Side-chain swaps in a minibinder against human Dixin

The target was the calponin-homology (CH) domain of human Dixin.

Target sequence: EQQLQAYVAWVNAQLKKRPAVKPVQDLRQDLRDGVILAYLIEIVAGEKLSGVQLSPGNQQEMKNNVEKVLQFVASKKIRMHQTSAKDIVDGNLKSIMRLVLALAAHFK

Starting minibinder sequence: NEIVYRFLFSYKDENSEIEFEIFLTSSQVDALLYGSEGEGERVFDEVLEIAEKKIEEAGVEDEEDVLEHFQMVFIIQLDKLKEKLNQ

Modelled complex:
């Protein structure tokens, strides 16, 4: 879809600024575990999130990663629709896109 | 004389087709690219109000969805403009 292509393009343009990070191919599947989102935050905000598991082995570890991302968003008072960590981990595409957009819009 | 920047937006799916331009002054672009967080946010919100009105006037089926797409496209165009200006 045309919308999805724009989001993937923006994400991959950011990820190119960081060495050794593979480009996103499927926004829905690739962002579910919170790792790419944490990388995006480091790139656009210049802040490293503590406690992120880079190789989560189950849904609880994925949820923990996403919760840290959402806590960061809340701490910066970034404007965004209410989004649960469950929605992201479950691969809710609209929720994932809205989170990406919130980061892009805030840190532009 | 202040330079005016032209930002083109185009979107088409099976239910919607919309195209429009937004013109910004160099002061507005400076605020977006280099301004304080508050200055950038204010101008960005002004751009969104303009885009929202044009989207409403076009009568698209899902206005929120199109506006969210506009935002991402606009951010990408701003990033490209910033790169160009830094060359």

None of these binders was made or assayed, so every structure and outcome is a computed prediction.

The first variant carried Lys12Glu, in the binder's first strand, where the lysine's backbone had hydrogen-bonded to target Gln2. Predicted binding was about the same, and the starting design remained the incumbent, the best design so far. The glutamate only grazed Gln2. Since the original bond came from the backbone, side-chain charge probably mattered little here.

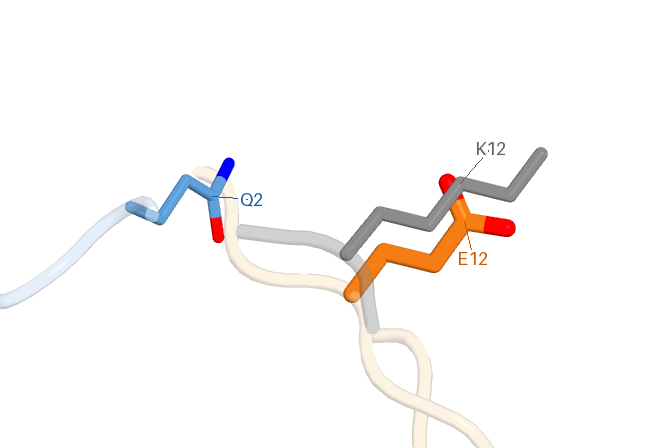
Lys12Glu beside target Gln2, with the old side chain in gray, the new one in orange and the target in blue. Each close-up shows one of several predicted models, with close polar atoms joined by dashes; the discussion ignores those that don't recur across predictions.

Asp65His + His69Gln + Ile75Leu + Asp79Tyr altered the third helix. On the target, Asp65 had bonded to Gln3 and Lys94, His69 had rested against Gln2 and Gln3, Ile75 had covered Ala104 and Ala105, and Asp79 had brushed Trp10 and Gln14. The variant came out behind in the prediction. Each new side chain found contacts, but the binder shifted, and its Asp45, Glu64 and Glu68 lost salt bridges to target Arg79, Arg98 and Lys94, respectively. The new packing may not have repaid the lost charge pairing, though no single swap could be blamed.

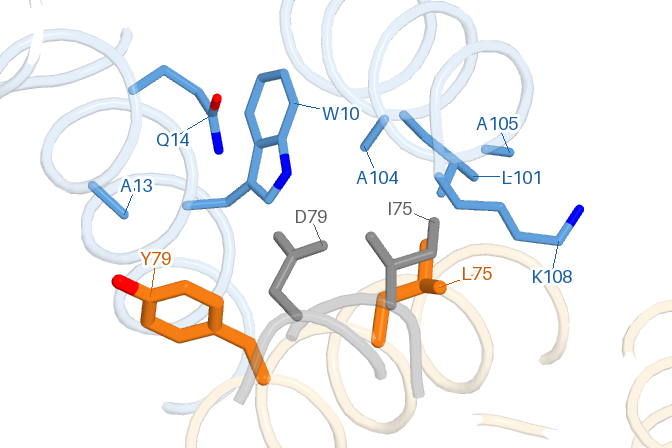
Ile75Leu and Asp79Tyr among target residues including Trp10, Ala13, Ala104, Ala105 and Lys108.

Glu37Gln removed the charge from a second-helix residue that had hydrogen-bonded to target His106. The prediction hardly moved. The glutamine bonded to the backbone of His106 instead, apparently an even trade of polar contacts.

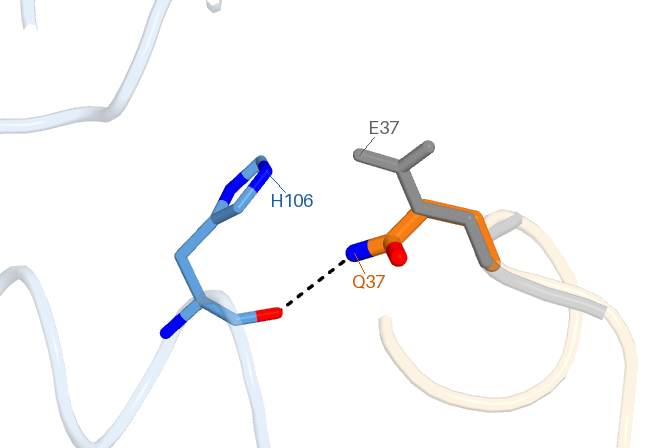
Glu37Gln next to target His106.

Glu37Ser shortened the same partner of target His106. This variant also came out level in the prediction. Serine made no lasting contact with the target, which suggested that the glutamate's hydrogen bond had been worth little, as is common where water competes for the same groups.

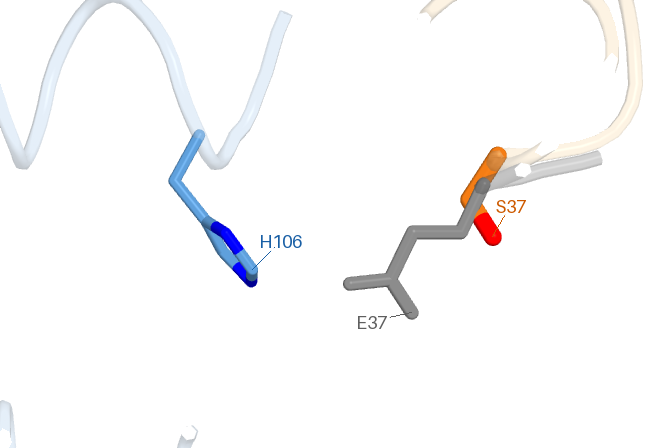
Glu37Ser next to target His106.

Leu32Tyr + Asp65Thr + Gln71Lys + Ile76Tyr spanned the first and third helices. Leu32 had skimmed target Lys108, Asp65 had bonded to target Gln3 and Lys94, Gln71 had leaned on target Leu101, and Ile76 had sat against target Ala6 and Trp10. Predicted binding was little changed, and the incumbent stayed. The binder nevertheless sat differently, with Thr65 against target Leu101, Tyr76 against target Gln2, Gln5 and Ala6, and the other new residues out of steady contact. The alternative arrangement seemed about as good, so it said little about these swaps in the original one.

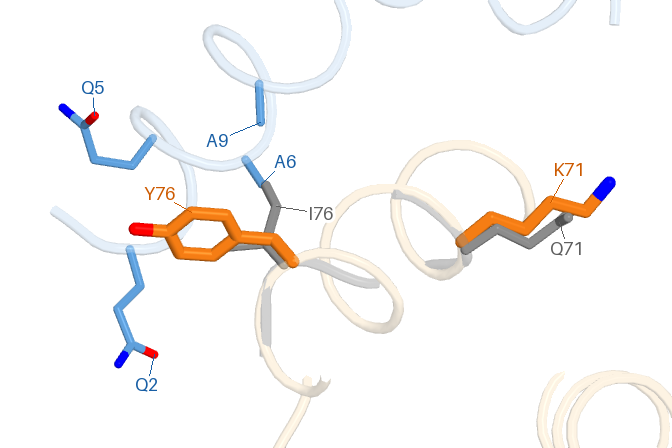
Ile76Tyr and Gln71Lys with target Gln2, Gln5, Ala6 and Ala9, the old binder superimposed on the new pose.

In Tyr11Ile + Glu68Trp + Gln71Met + Val73Ile, the first swap replaced a strand residue that had hydrogen-bonded to target Gln3. In the third helix, Glu68 had formed salt bridges with target Lys94 and Arg98 while lying against Arg98 and Leu101. Binder Gln71 had also touched that leucine, and Val73 had grazed target Ala6. The combination was predicted to impair binding severely. The binder could not be placed reliably, leaving no new contacts to interpret. A bulky, uncharged ring facing basic residues was a plausible cause, but this variant did not isolate it.

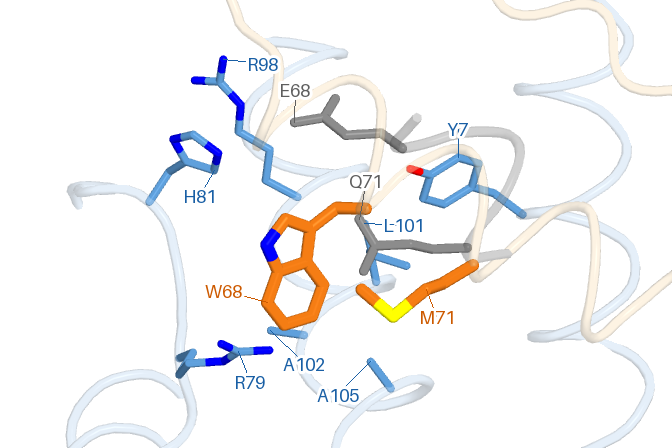
Glu68Trp and Gln71Met with target residues including Tyr7, His81, Arg98 and Leu101.

Asp45Gln + Asp65Ser + Glu68Gln + Gln71Val neutralized three binder acids. Asp45, in the second helix, had paired with target Arg79, Asp65 with target Lys94, and Glu68 with target Lys94 and Arg98, while Gln71 had touched target Leu101. The prediction put this variant behind the incumbent. Ser65 kept a hydrogen bond to target Gln3, and Gln68 and Val71 still met Leu101, but the replaced acids' salt bridges vanished. Binder Glu64 also let go of target His81 and Arg98. Neutral side chains appeared to be poor substitutes opposite this positively charged surface.

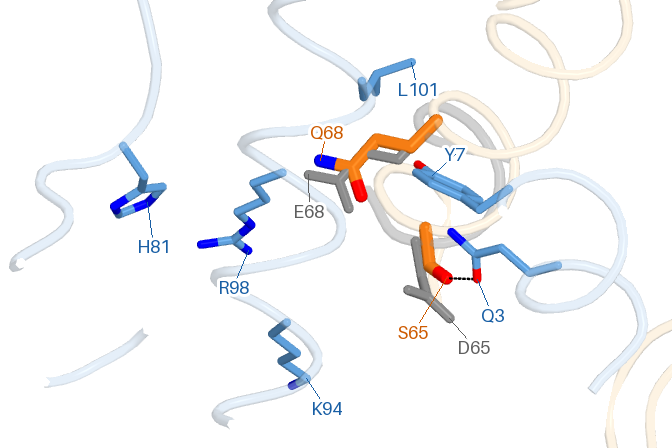
Glu68Gln and Asp65Ser with target residues including Gln3, Lys94, Arg98 and Leu101.

Ile18Val + Glu37Gln + Glu41Met + His69Tyr combined a second-strand position outside the interface with three inside it. Glu37 had bonded to target His106, Glu41 had formed a salt bridge with target Arg79, and His69 had rested on target Gln2 and Gln3. The variant was predicted to improve binding and became the incumbent, carrying all four swaps forward. Tyr69 kept the histidine's contacts and also reached target Ala6. Gln37 lay against His106 and bonded to its backbone, while Met41 touched the target only lightly. The larger ring at position 69 was a reasonable explanation, since Glu37Gln alone had been neutral, but the credit belonged to the set.

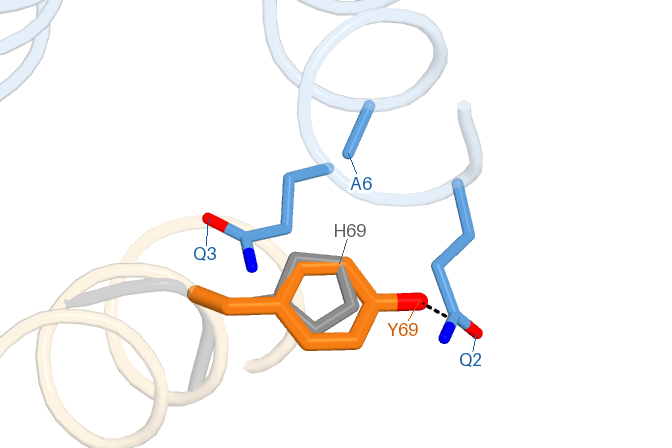
His69Tyr beside target Gln2, Gln3 and Ala6.

Met41Gln changed the second-helix methionine that had brushed target Arg79, Ala105 and His106. It made no real difference to predicted binding, and methionine was retained. The glutamine hydrogen-bonded to target Lys108, but binder Gln37 lost its bond to the His106 backbone, and binder Asp79 lost one to target Trp10. Gains and losses may have cancelled.

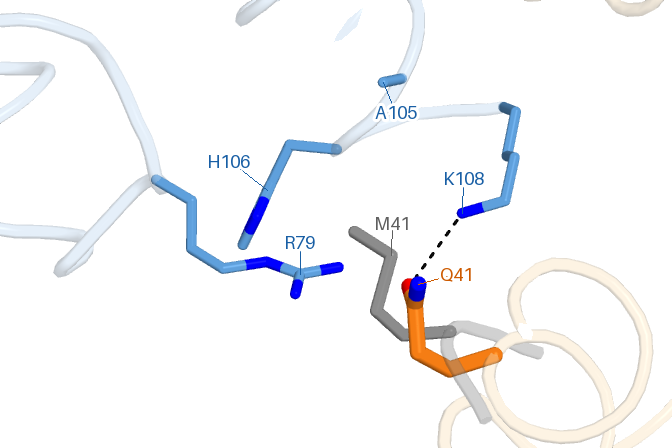
Met41Gln among target Arg79, Ala105, His106 and Lys108.

Gly40Ser added a small side chain at a second-helix position that had made no steady contact. It came out ahead in the prediction and joined the incumbent. The serine hydrogen-bonded to target Lys108, and binder Asp79 gained a bond to target Gln14. Here the gain belonged to one swap. The added bonds may have helped, as may replacing glycine, whose flexibility tends to destabilize helices.

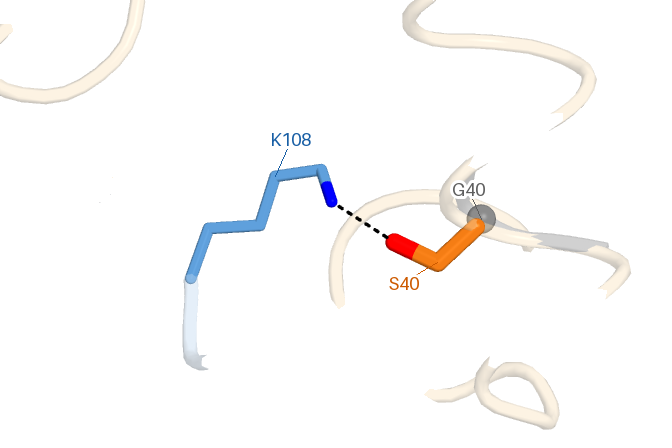
Gly40Ser beside target Lys108.

Val4Ile enlarged a first-strand residue that had no regular partner on the target. The prediction was essentially a tie, so valine stayed. Isoleucine did not engage the target either. Elsewhere, binder Ser40 switched its bond to the backbone of target Lys108, and binder Glu68 lost its bridge to target Lys94, with no evident net cost.

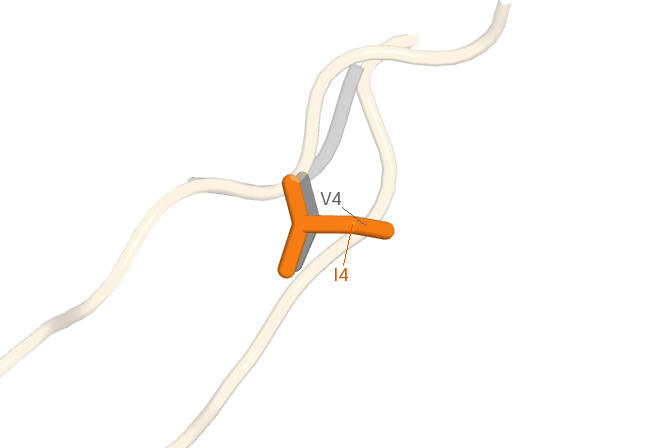
Val4Ile, with no target residue near enough to show.

Leu33Val trimmed a first-helix residue that had also lacked a target partner. Predicted binding held steady, and the incumbent was unchanged. Valine made no lasting contact, but binder Ser40 lost its bond to target Lys108, while binder Lys82 gained one to that residue's backbone. The serine's bond therefore seemed replaceable.

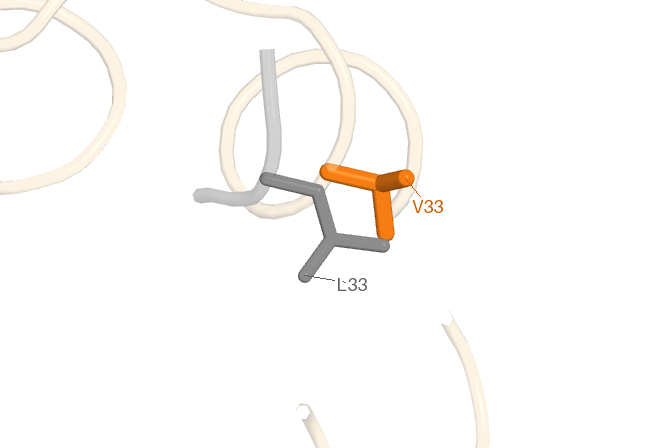
Leu33Val, with no target residue within drawing range.

Lys12Glu + Ser40Ala + Leu67Tyr + Tyr69His came next. Lys12 had by now only grazed target Gln2, Ser40 had bonded to target Lys108, Leu67 had lacked steady contact, and Tyr69 had covered target Gln2, Gln3 and Ala6. These swaps were predicted to impair binding. Glu12 bonded to Gln2 through its backbone and Tyr67 found no partner. Ala40 had no hydroxyl to offer Lys108, His69 fell short of Ala6, and binder Asp45 lost its bridge to target Arg79. The result fitted a preference for serine at 40 and a larger ring at 69, without separating the two.

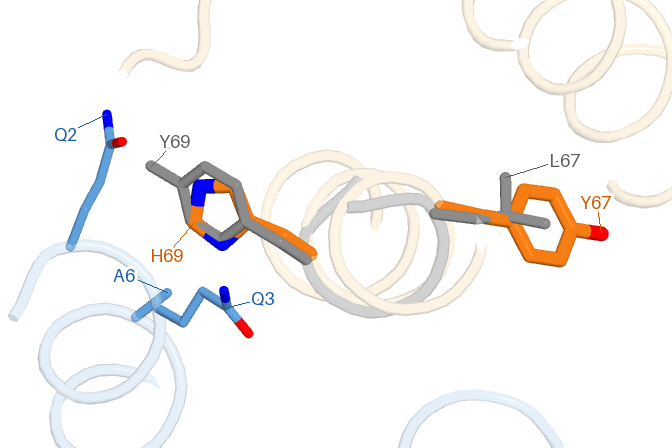
Tyr69His and Leu67Tyr with target Gln2, Gln3 and Ala6.

Ser40Trp + Phe44Gln + Glu68Gln + Asp79Ala altered the second and third helices. Ser40 had bonded to target Lys108, Phe44 had lain across target Ala105 and Lys108, Glu68 had paired with target Lys94 and Arg98, and Asp79 had bonded to target Trp10 and Gln14. The variant fell far behind in the prediction. Trp40 settled against target Ala105 and His106, Gln44 bonded to Lys108, and Ala79 lost touch. Gln68 contacted target Tyr7, Met97, Arg98 and Leu101 but could form no salt bridge. The new contacts probably could not replace the lost charges and aromatic packing.

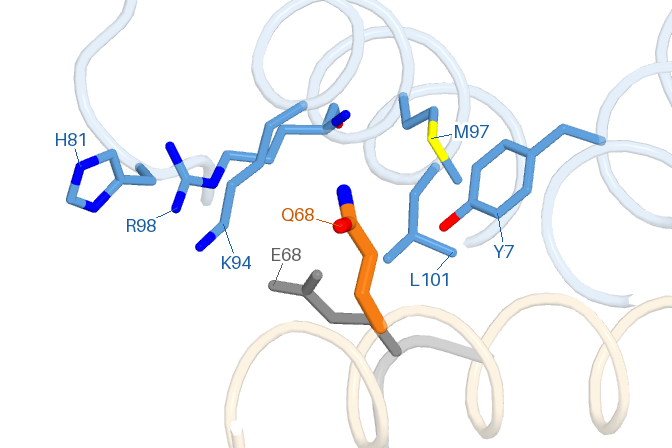
Glu68Gln among target Tyr7, His81, Lys94, Met97, Arg98 and Leu101.

In Glu21Asp + Phe23Glu + Glu49Ala + Tyr69Phe, the first three positions, in the second strand and second helix, had made no steady target contact. Tyr69 had rested on target Gln2, Gln3 and Ala6. The variant drew level in the prediction and was not adopted. Phenylalanine covered the same residues, suggesting that the ring mattered more than the tyrosine's hydroxyl.

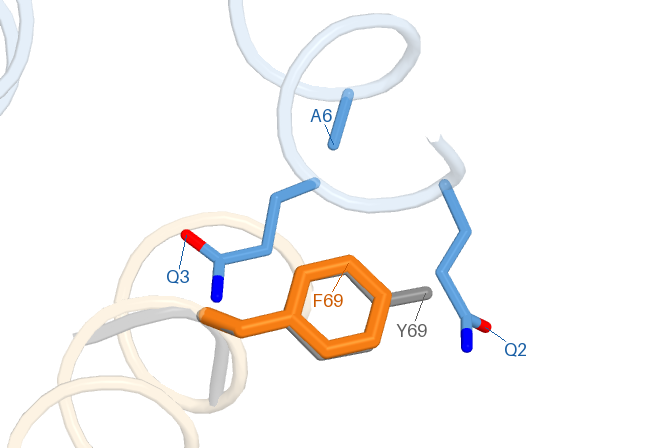
Tyr69Phe beside target Gln2, Gln3 and Ala6.

Asn1Asp + Glu2Asn + Ile3Arg + Glu56Lys changed the binder's N-terminal loop and one second-helix residue, none of which had consistently touched the target. The set was predicted to improve binding slightly, and all four swaps entered the incumbent. The new residues made no steady contacts either, so the interface did not explain the small gain.

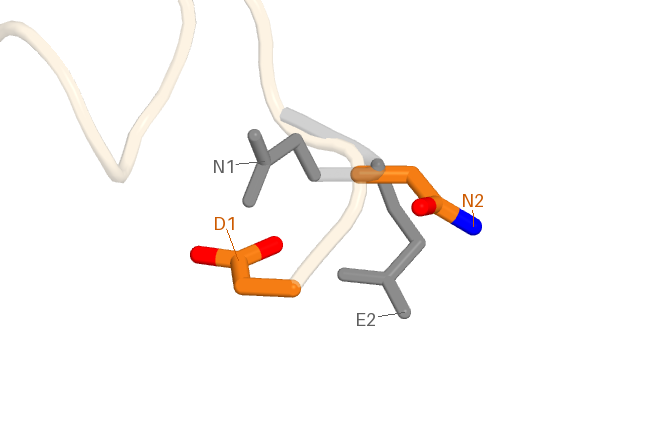
Asn1Asp and Glu2Asn, with the old binder superimposed on the new pose and no target residue near enough to show.

Glu68Trp was then tried alone, replacing the acid that had bridged to target Lys94 and Arg98 and lain against Leu101. This single swap was predicted to impair binding greatly. Tryptophan still touched Arg98 and Leu101, and its backbone bonded to target Tyr7, but the salt bridges were gone. Binder Glu64 also lost its links to target His81 and Arg98. Because variants with the similarly sized glutamine at 68 had also fallen behind, albeit with other swaps present, lost charge seemed a likelier common cause than bulk alone.

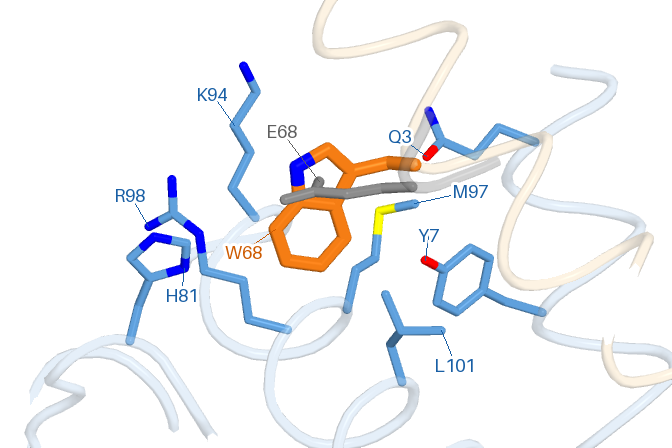
Glu68Trp among target residues including Tyr7, His81, Lys94, Arg98 and Leu101.

Glu64His replaced the acid one helical turn away, which had hydrogen-bonded to target His81 and paired with target Arg98. Predicted binding stayed about the same, and glutamate was kept. Histidine made no stable contact, and binder Glu68 lost its bridge to target Lys94 while keeping the one to Arg98. Glu64 thus appeared dispensable, perhaps because Glu68 still balanced the arginine's charge.

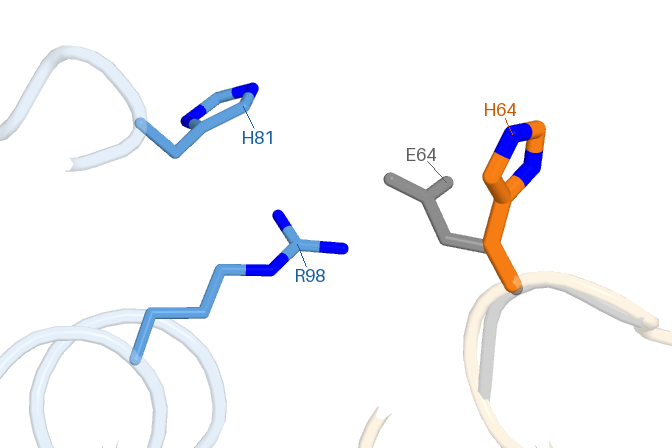
Glu64His near target His81 and Arg98.

Lys12Asn returned to the first-strand lysine that had lightly touched target Gln2. The prediction showed no appreciable change, and the incumbent stood. Asparagine bonded to Gln2 through its backbone, again suggesting that the side chain here mattered little.

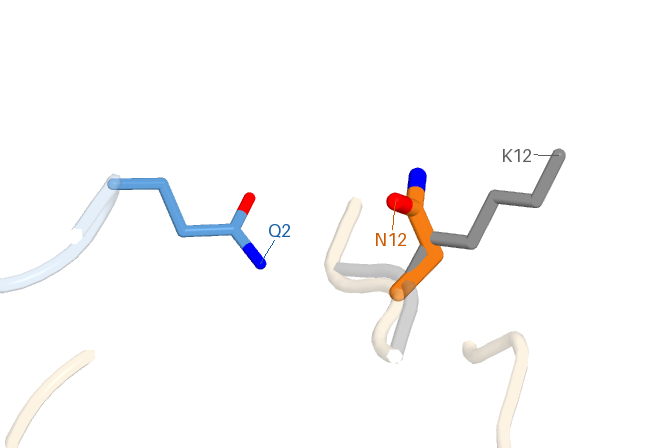
Lys12Asn beside target Gln2.

The best design overall carried Asn1Asp + Glu2Asn + Ile3Arg + Ile18Val + Glu37Gln + Gly40Ser + Glu41Met + Glu56Lys + His69Tyr. It came out far ahead of the starting design in the prediction, with a confidently modelled interface.

Final sequence: DNRVYRFLFSYKDENSEVEFEIFLTSSQVDALLYGSQGESMRVFDEVLEIAEKKIKEAGVEDEEDVLEYFQMVFIIQLDKLKEKLNQ

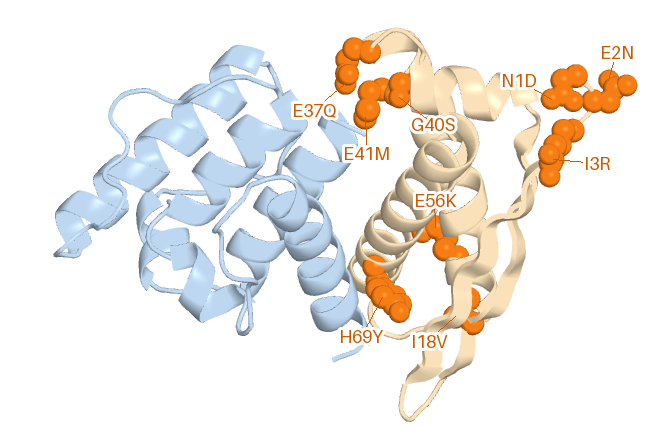
The whole final complex, with the target in pale blue, the binder in pale orange and the side chains that differ from the start as orange spheres.

The predictions favored a binder whose second and third helices set acids against the target's basic residues and nonpolar groups against its hydrophobic surface. The clearest preference was for glutamate at binder position 68, facing target Arg98 and Lys94. Binder Asp45 and Asp65 added pairing with target Arg79 and Lys94, although neither was varied alone, whereas Glu64 could be replaced. At position 69, a tyrosine or phenylalanine ring reaching target Ala6 appeared preferable to histidine.

The modelled nonpolar contact ran through binder Met72 on target Ala6, Tyr7, Trp10 and Leu101, binder Ile76 on target Ala6 and Trp10, binder Ile75 on target Ala104 and Ala105, and binder Phe44 on target Ala105 and Lys108. Their individual importance was inferred from the structure, and Met72 was never swapped. Among the polar contacts, the predictions favored serine at 40 near target Lys108 and retained Asp79 beside target Trp10 and Gln14, while positions 12, 37 and 41 tolerated the single swaps tried. They argued against neutralizing several interface acids together and, above all, against giving up the glutamate at 68, even for a side chain that offered more surface for packing.